# Mutating a minibinder against the flagellar protein FlgN

Target, bacterial FlgN: MKSVRGEFVRKLGCLRLELQHLEESLRTNNLSGIEDQSRSIQDLLLDLVKQQRKLTRAEQLSLRPRFASLREDALHSLEVARRILDDSLEAMLVLVKSVQETSGYGRDAQGTSIMVDRKA

Starting binder, 80 residues: MKSKTSVSELVDDVVRLYRKIKRSGGNPELRKKLFKIYDLAEKFFNEFLDRIRKGPKILDFYYNYDFDDEEIDEFIREVQ

Predicted complex (target, then binder):
Amino acid sequence: MKSVRGEFVRKLGCLRLELQHLEESLRTNNLSGIEDQSRSIQDLLLDLVKQQRKLTRAEQLSLRPRFASLREDALHSLEVARRILDDSLEAMLVLVKSVQETSGYGRDAQGTSIMVDRKA
Amino acid sequence: MKSKTSVSELVDDVVRLYRKIKRSGGNPELRKKLFKIYDLAEKFFNEFLDRIRKGPKILDFYYNYDFDDEEIDEFIREVQ
């Protein structure tokens, strides 16, 4: 028979494992991993809140330091994830702007350096 | 038609298409495709970034777990 406390502790372990996976994904710029593990961490945190309502107050207090530590780690890692994703979107915009800025080059022999290179 | 779209796949598509455009000297059809894929990527990124920004909000119920002494006493009375 699984105790309510035992299930909560098990889910704290799952959260720690997913944080380790996210930290590796962040270190290696693994965007697929960042997306997947960030979603899993948010789901686990919601599940943990639901499970905490089933604990006695004494059990909640005994587990508080461990839960608080994981919360701090999760908040930090999710913010790092956000920054990496922001940077990725900005990098893509730079590429798109580069294509837009060169759209006139090479279309017509009208006096640019590209037009000089067109001569065959 | 993709069965699942991810941020990683969209980034790869943008980079790959950008490289094709540079090799082709700016093919207009490839440019249109790049702009369409970028628009989709921007949408997916914004949706995912919004979820990450909400991560602290999801963790706010977690802040409720970290109550002051009066809130703890209230909870204890409730579960008597």
């Amino acid at each position: 028979m699984k105790s309510v406390r035992g299930e909560f502790v098990r889910k704290l372990g799952c959260l720690r494992l997913e944080l380790q996976h996210l930290e590796e994904s962040l270190r290696t710029n693994n965007l697929s991993g960042i997306e997947d593990q960030s979603r899993s961490i948010q789901d686990l945190l919601l599940d943990l809140v639901k499970q905490q309502r089933k604990l006695t107050r004494a059990e909640q207090l005994s587990l508080r330091p461990r839960f608080a530590s994981l919360r701090e780690d999760a908040l930090h890692s999710l913010e790092v994830a956000r920054r990496i994703l922001d940077d990725s979107l900005e990098a893509m915009l730079v590429l798109v702007k580069s294509v837009q800025e060169t759209s006139g080059y090479g279309r017509d022999a009208q006096g640019t350096s590209i037009m000089v290179d067109r001569k065959a | 038609m993709k069965s699942k779209t991810s941020v990683s796949e969209l980034v790869d598509d943008v980079v790959r298409l950008y490289r094709k455009i540079k090799r082709s000297g700016g093919n207009p059809e490839l440019r249109k495709k790049l702009f369409k894929i970028y628009d989709l990527a921007e949408k997916f990124f914004n949706e995912f970034l919004d979820r990450i920004r909400k991560g602290p909000k999801i963790l706010d119920f977690y802040y409720n777990y970290d109550f002051d002494d009066e809130e703890i006493d209230e909870f204890i009375r409730e579960v008597q």

The site was largely helical. In the starting model, binder helices 1 and 2 lay against a hydrophobic stretch of FlgN from L85 to V99 and reached across to its L31 and E35. The end of helix 2 and the following loop extended toward target L45, F67 and L75.

All structures were modeled, so every effect on binding described here is a prediction, not a measurement. Each mutant was built from and compared with the reference, the best design up to that point, which at first was the starting binder.

## The loop after helix 2 and its flanking helices

Following Y63N, the complex showed unchanged predicted binding. The loop tyrosine had rested against target R71, whereas the asparagine made a backbone hydrogen bond with target R64. The ring's contact with R71 seemed dispensable, or was offset by small gains elsewhere. The mutation was not kept.

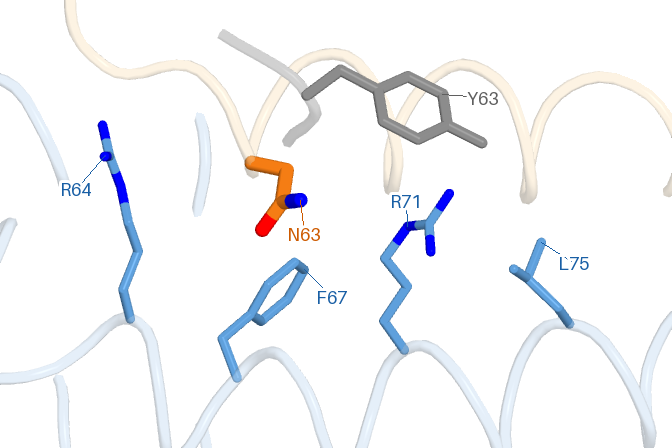
Y63N near target R64, F67, R71 and L75, with the old side chain in gray, the new one in orange and target residues in blue. Throughout, dashed lines are the polar contacts of just the one model drawn; the text counts only contacts that most of the models share.

Relative to the reference, Y18F was predicted to bind about the same, and it was set aside. On helix 1, phenylalanine covered target L95 and V99 just as tyrosine had, suggesting that the hydroxyl added little.

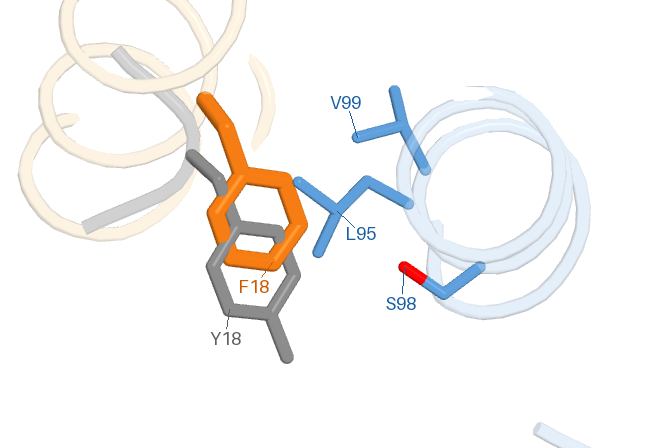
Y18F beside target L95, S98 and V99.

With Y62L installed, the design was predicted to be a far superior binder. The loop tyrosine had touched only target F67. Leucine kept that contact and also reached target L45, L48, V49 and Q52, while binder I58 and L59 gained hydrophobic contacts nearby. A compact, branched side chain probably fitted between these target helices better than a long ring with a polar tip. This mutant became the reference.

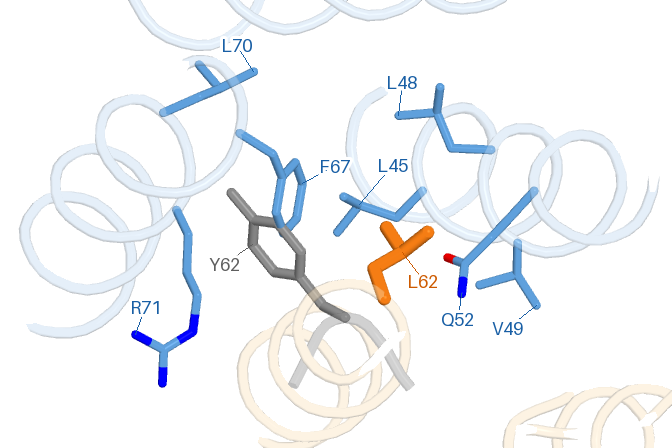
Y62L among target L45, L48, V49, Q52 and F67.

When introduced into this binder, P56E had no effect on predicted binding. Proline, late in helix 2, had leaned on target L75. Glutamate kept that contact, reached target L78 and formed a salt bridge with target R82. Exposed salt bridges often barely repay the cost of displacing water, which may explain the result. Proline stayed.

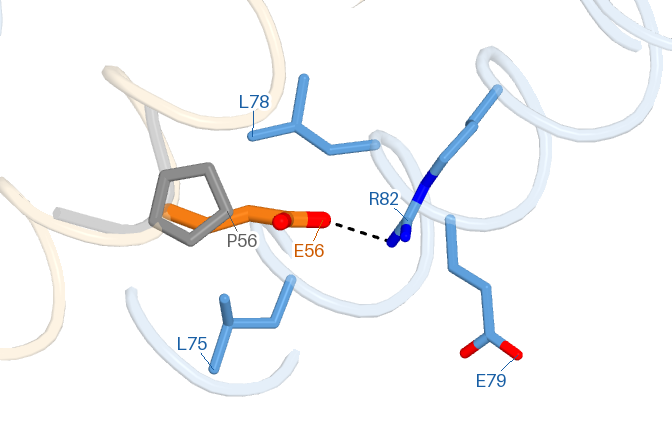
P56E with target L75, L78, E79 and R82.

Y18W, when placed in the reference, left predicted binding where it was. Tryptophan still covered target L95 and V99 and added hydrogen bonds to target S98 and the L95 backbone, though binder F35 lost touch with target V99. All the aromatic residues tried here seemed to serve equally, and tyrosine was retained.

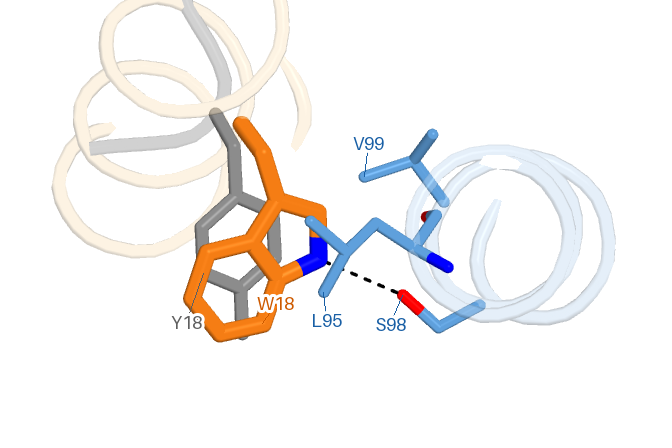
Y18W against target L95, S98 and V99.

Following L10H/F48I/Y63F, the complex showed improved binding in the model. The clearest change was in the loop, where Y63 had lain along target R64, F67, A68 and R71. Phenylalanine instead settled among target F8, Q52, Q60, L63 and F67, with backbone hydrogen bonds to Q52 and R64. Losing the hydroxyl may have let the ring bury itself there.

On helix 2, isoleucine kept the contacts of F48 with target E35 and L85. On helix 1, H10 only grazed target M92, where leucine had made no lasting contact. No single mutation could be credited, and all three passed into the new reference.

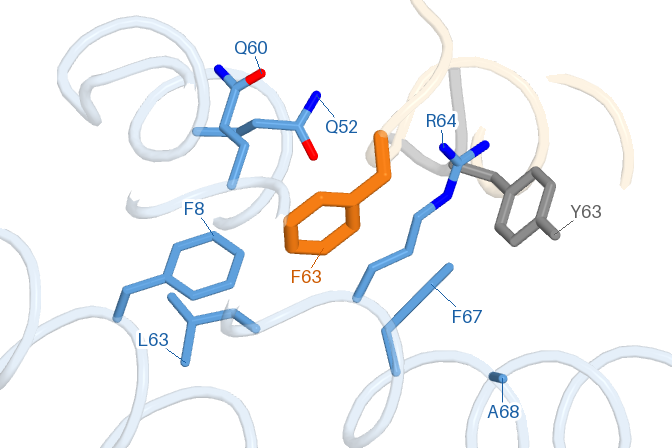
Y63F with target F8, Q52, Q60, L63, R64 and F67.

## The middle of helix 2

Relative to the reference, F44R was predicted to bind better. Phenylalanine had pressed a nonpolar ring against the acidic target E35. Arginine formed a salt bridge with E35 and also lay against target L31, so a polar partner for the glutamate was a plausible source of the gain. The binder's N-terminal region shifted too: T5 gained a backbone hydrogen bond with target L31 as V7 lost one with E35. F44R was carried forward.

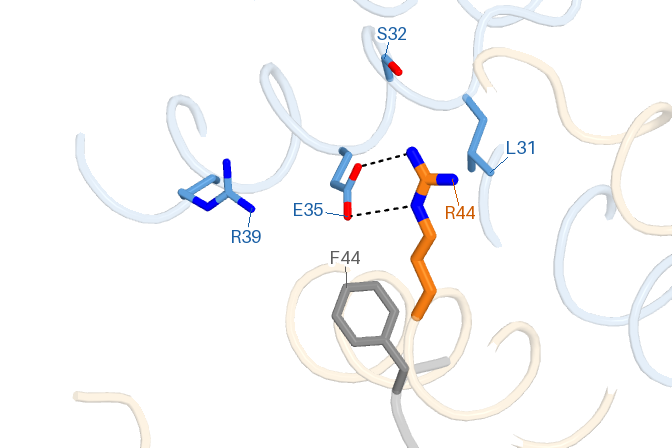
F44R near target L31, S32, E35 and R39.

With E42K installed, the design was expected to be an equivalent binder, and the reference stood. Both side chains rested on target L89. Since reversing the charge made no difference, the contact probably depended on the aliphatic stem they share.

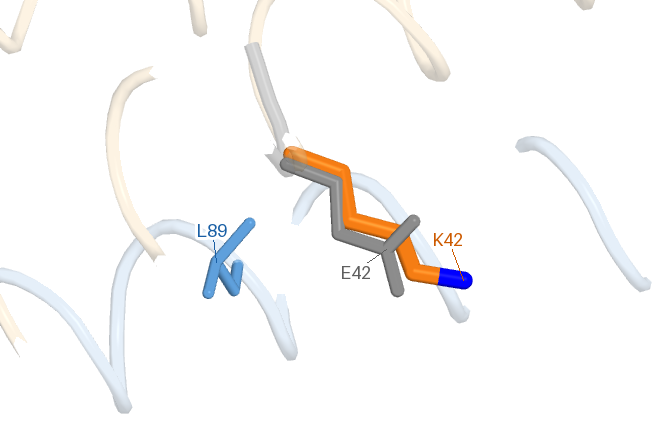
E42K beside target L89.

When introduced into this binder, R44Q had no effect on computed binding. Glutamine still touched target L31 and replaced the salt bridge to target E35 with a hydrogen bond. Position 44 therefore appeared to need a hydrogen-bond donor for the glutamate more than a positive charge. Arginine remained.

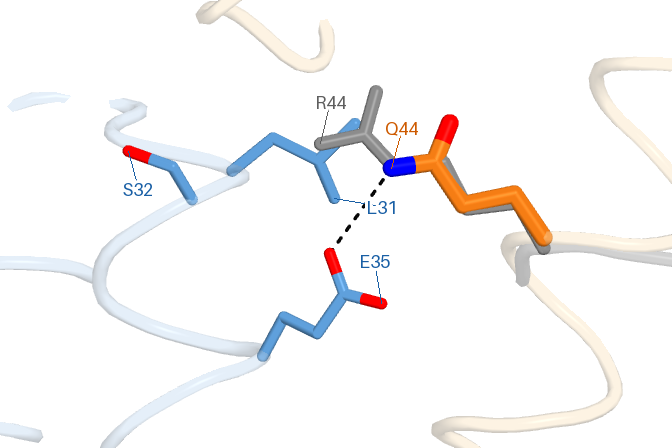
R44Q with target L31, S32 and E35.

## The two ends of the binder

I76M, when placed in the reference, left modeled binding unchanged and was dropped. On helix 3, isoleucine had met target L46 and K50. Methionine extended to target V49 as well, and binder V79 reached target L46, but this wider coverage brought no evident benefit.

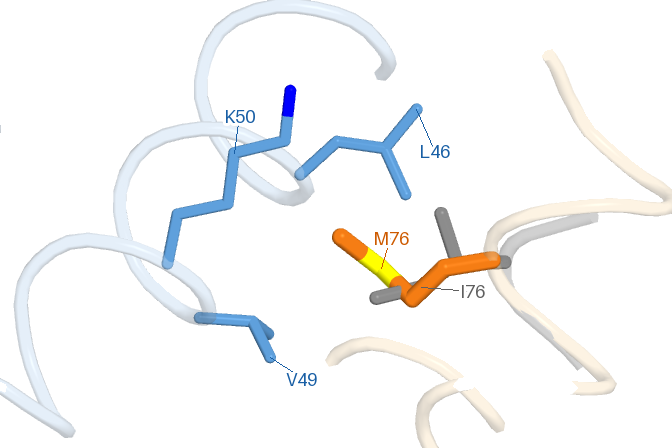
I76M near target L46, V49 and K50.

Following T5M, predicted binding was unchanged. In the N-terminal loop, T5 had formed backbone hydrogen bonds with the backbone of target L31 and S32, whereas methionine only brushed L31. Those bonds apparently contributed little, as might be expected near a flexible chain end. The reference kept threonine.

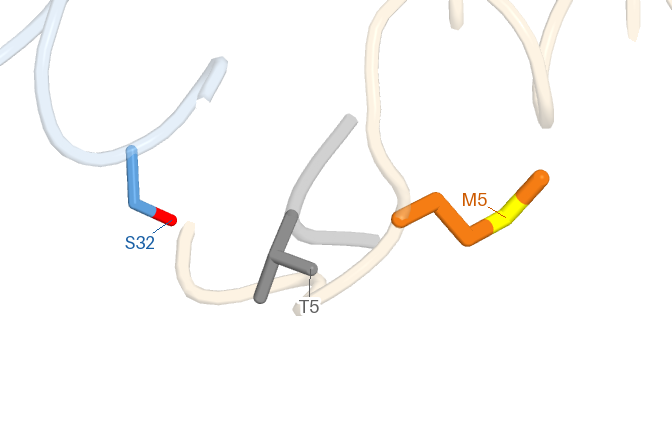
T5M next to target S32.

## Along the face of helix 2

Relative to the reference, I48K was expected to bind worse, and it was rejected. Isoleucine had spanned target E35 and L85. Lysine gained a salt bridge with E35, but lost L85 and brought its charge close to the positive target R39. Some N-terminal contacts also rearranged. Phenylalanine and isoleucine had both covered L85, and giving up that hydrophobic contact near a like charge probably outweighed the new ion pair, especially as binder R44 already paired with E35.

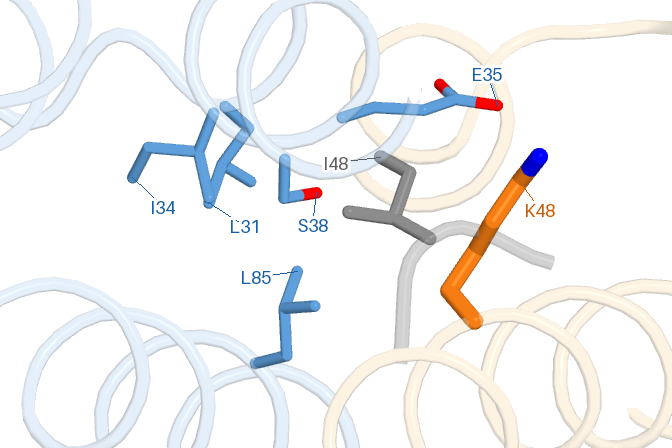
I48K among target L31, I34, E35, S38 and L85.

With L49T installed, the design was an equivalent binder by prediction and was not adopted. Leucine had touched target R82, L85 and D86, and the smaller threonine held on to R82 and L85. That partial coverage seemed sufficient, even though binder R53 moved near the like charge of target R82.

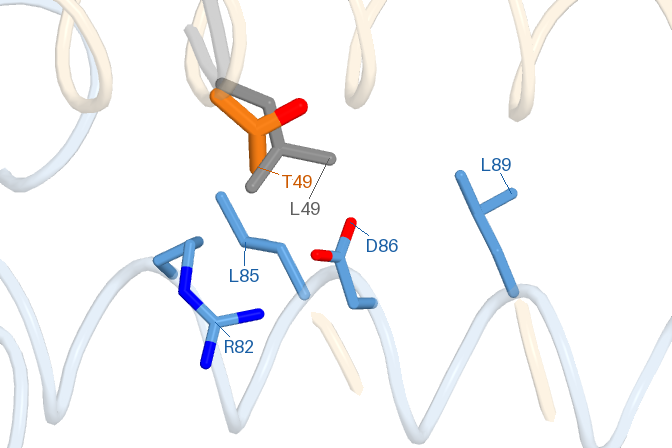
L49T with target R82, L85, D86 and L89.

When introduced together, S6T/I58M/F67Q had no effect on predicted binding. Threonine met target N29 as serine had. Methionine preserved the contacts of I58 with target L45 and L46 and added Q42. Binder position 67 stayed clear of the target with either side chain. The existing contacts were thus largely conserved, and none of the three mutations was kept.

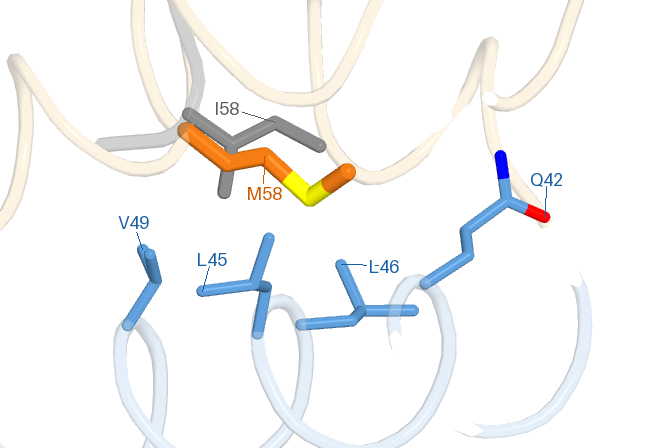
I58M against target Q42, L45, L46 and V49.

I52M/R53K/D60Y, when placed in the reference, shifted predicted binding unfavorably. Methionine kept the contacts of I52 with target A81 and R82 but traded L78 for S38. Binder R53 had formed a salt bridge with target D86, and binder D60 another with target R71, while neither replacement engaged the target consistently. Losing these ion pairs and the leucine contact could account for the decline, though their shares could not be separated. The mutant was discarded.

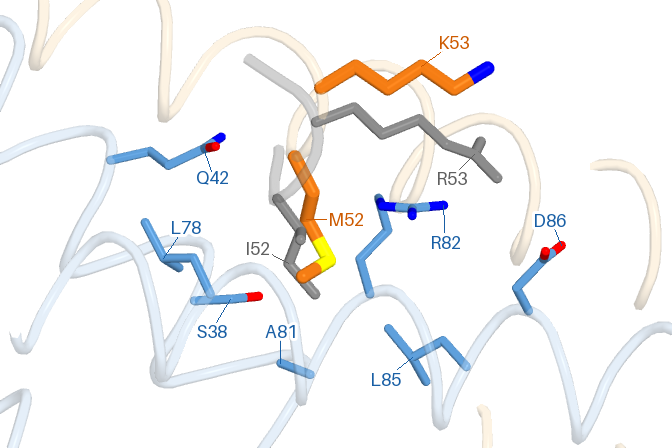
I52M/R53K near target S38, L78, A81, R82, L85 and D86.

Following E42R/L49P/I58L, the complex showed greatly impaired binding in the model, and the reference stood. Arginine still met target L89, and L58 added target V49 to the L45 and L46 contacts of isoleucine. Proline, however, lost the hold of L49 on target R82, L85 and D86. Because threonine had been tolerated there, the likeliest cause was distortion of helix 2 by a residue that cannot donate a backbone hydrogen bond, although L49P was not tested alone.

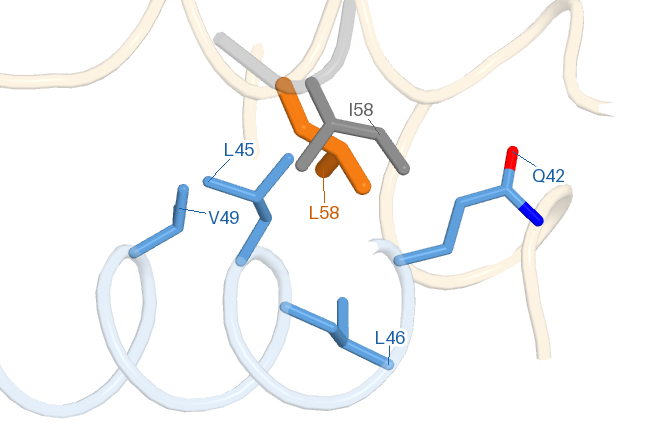
I58L beside target Q42, L45, L46 and V49.

## Where helices 1 and 2 met target M92 to V99

Relative to the reference, Y18F/L34H/P56M was predicted to bind far worse and was not kept. F18 stayed on target L95 and V99 and reached V96, but lacked the hydrogen bond that tyrosine by now made with target S98. M56 extended the proline's contact from target L75 to L78 and E79. Histidine lost the grip of L34 on target V96 and V99, and binder I21 and R31 also left V99.

Y18F alone had been neutral in the starting design, and position 56 had accepted glutamate. Suspicion therefore fell on L34H, which placed a polar ring at a hydrophobic patch, but this remained an inference.

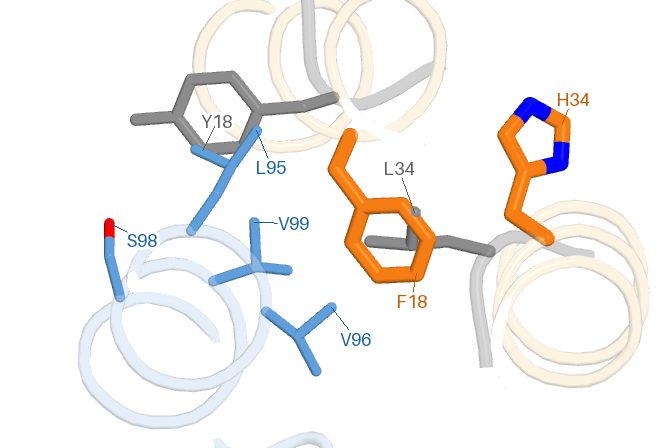
Y18F/L34H with target L95, V96, S98 and V99.

With H10Q installed, the design was computed to be an equivalent binder. Histidine had only skimmed target L31 and M92. Glutamine sat more firmly on M92, while binder V14 lost target L95. Position 10 seemed peripheral, and histidine stayed.

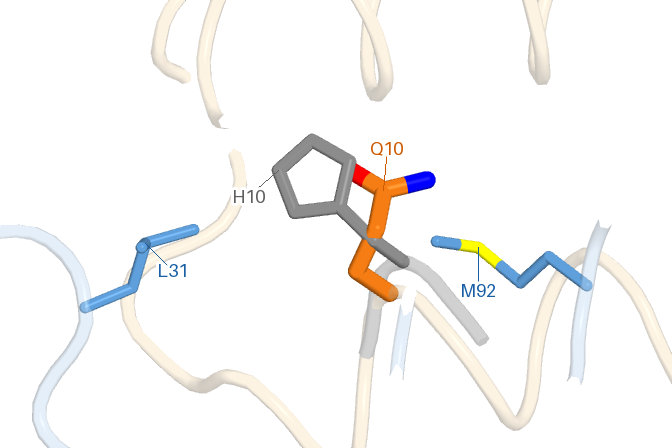
H10Q near target L31 and M92.

When introduced into this binder, Y18R/L34Q/F45G severely impaired predicted binding. Y18 had covered target L95 and V99, and L34 had covered V96 and V99, but their polar replacements only grazed V99. F45 had bridged target L31, L85, L89 and M92, whereas glycine scarcely reached L85 and L89. Glycine also tends to destabilize helices. Stripping away so much hydrophobic surface probably caused the loss, though it could not be assigned to one position. The mutant was rejected.

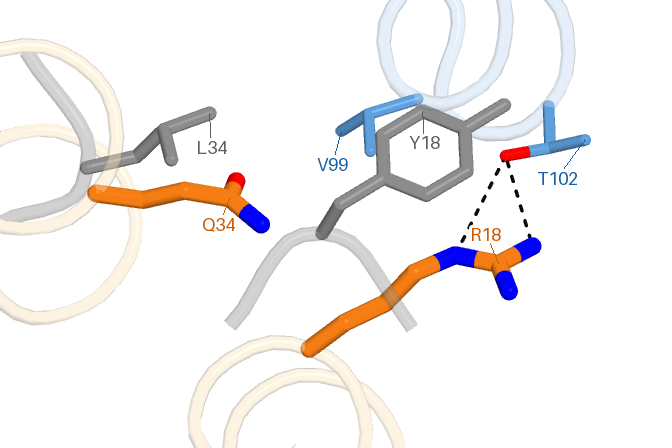
Y18R/L34Q near target V99 and T102, with the old binder laid onto the new pose.

## The resulting interface

The best design was the one reached with F44R, carrying L10H/F44R/F48I/Y62L/Y63F. It was predicted to bind far better than the starting binder, and its interface was modeled with confidence.

Final binder: MKSKTSVSEHVDDVVRLYRKIKRSGGNPELRKKLFKIYDLAEKRFNEILDRIRKGPKILDFLFNYDFDDEEIDEFIREVQ

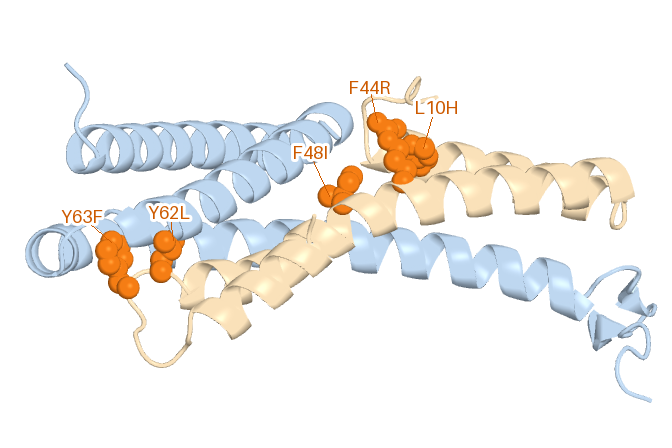
The whole final complex, with the target in pale blue, the binder in pale orange and the side chains that differ from the start as orange spheres.

The predictions favored hydrophobic coverage of two regions of FlgN. In the groove lined by target L45, L48, V49 and F67, they favored a compact aliphatic residue at binder position 62, the source of the largest single-mutation gain. Phenylalanine at binder 63 fitted alongside it, though it was only tested with other mutations. Along target L85 to V99, they favored keeping an aromatic residue at binder 18 and hydrophobic side chains at 34, 45 and 48. The evidence for 34 and 45 came only from combined mutants.

Among polar contacts, the predictions favored a long hydrogen-bond donor, arginine or glutamine, at binder 44 facing target E35. Less certainly, they favored keeping binder I52 against target L78, and the salt bridges from binder R53 to target D86 and from binder D60 to target R71. Binder positions 5, 10, 42, 56 and 76 tolerated their single substitutions without gain.

The changes to avoid, by these predictions, were lysine at binder 48 near target R39 and, probably, polar residues at binder 34 or proline and glycine in the middle of helix 2. A new salt bridge was not enough in itself, and the models favored matching each side chain to the shape and polarity of the surface it faced.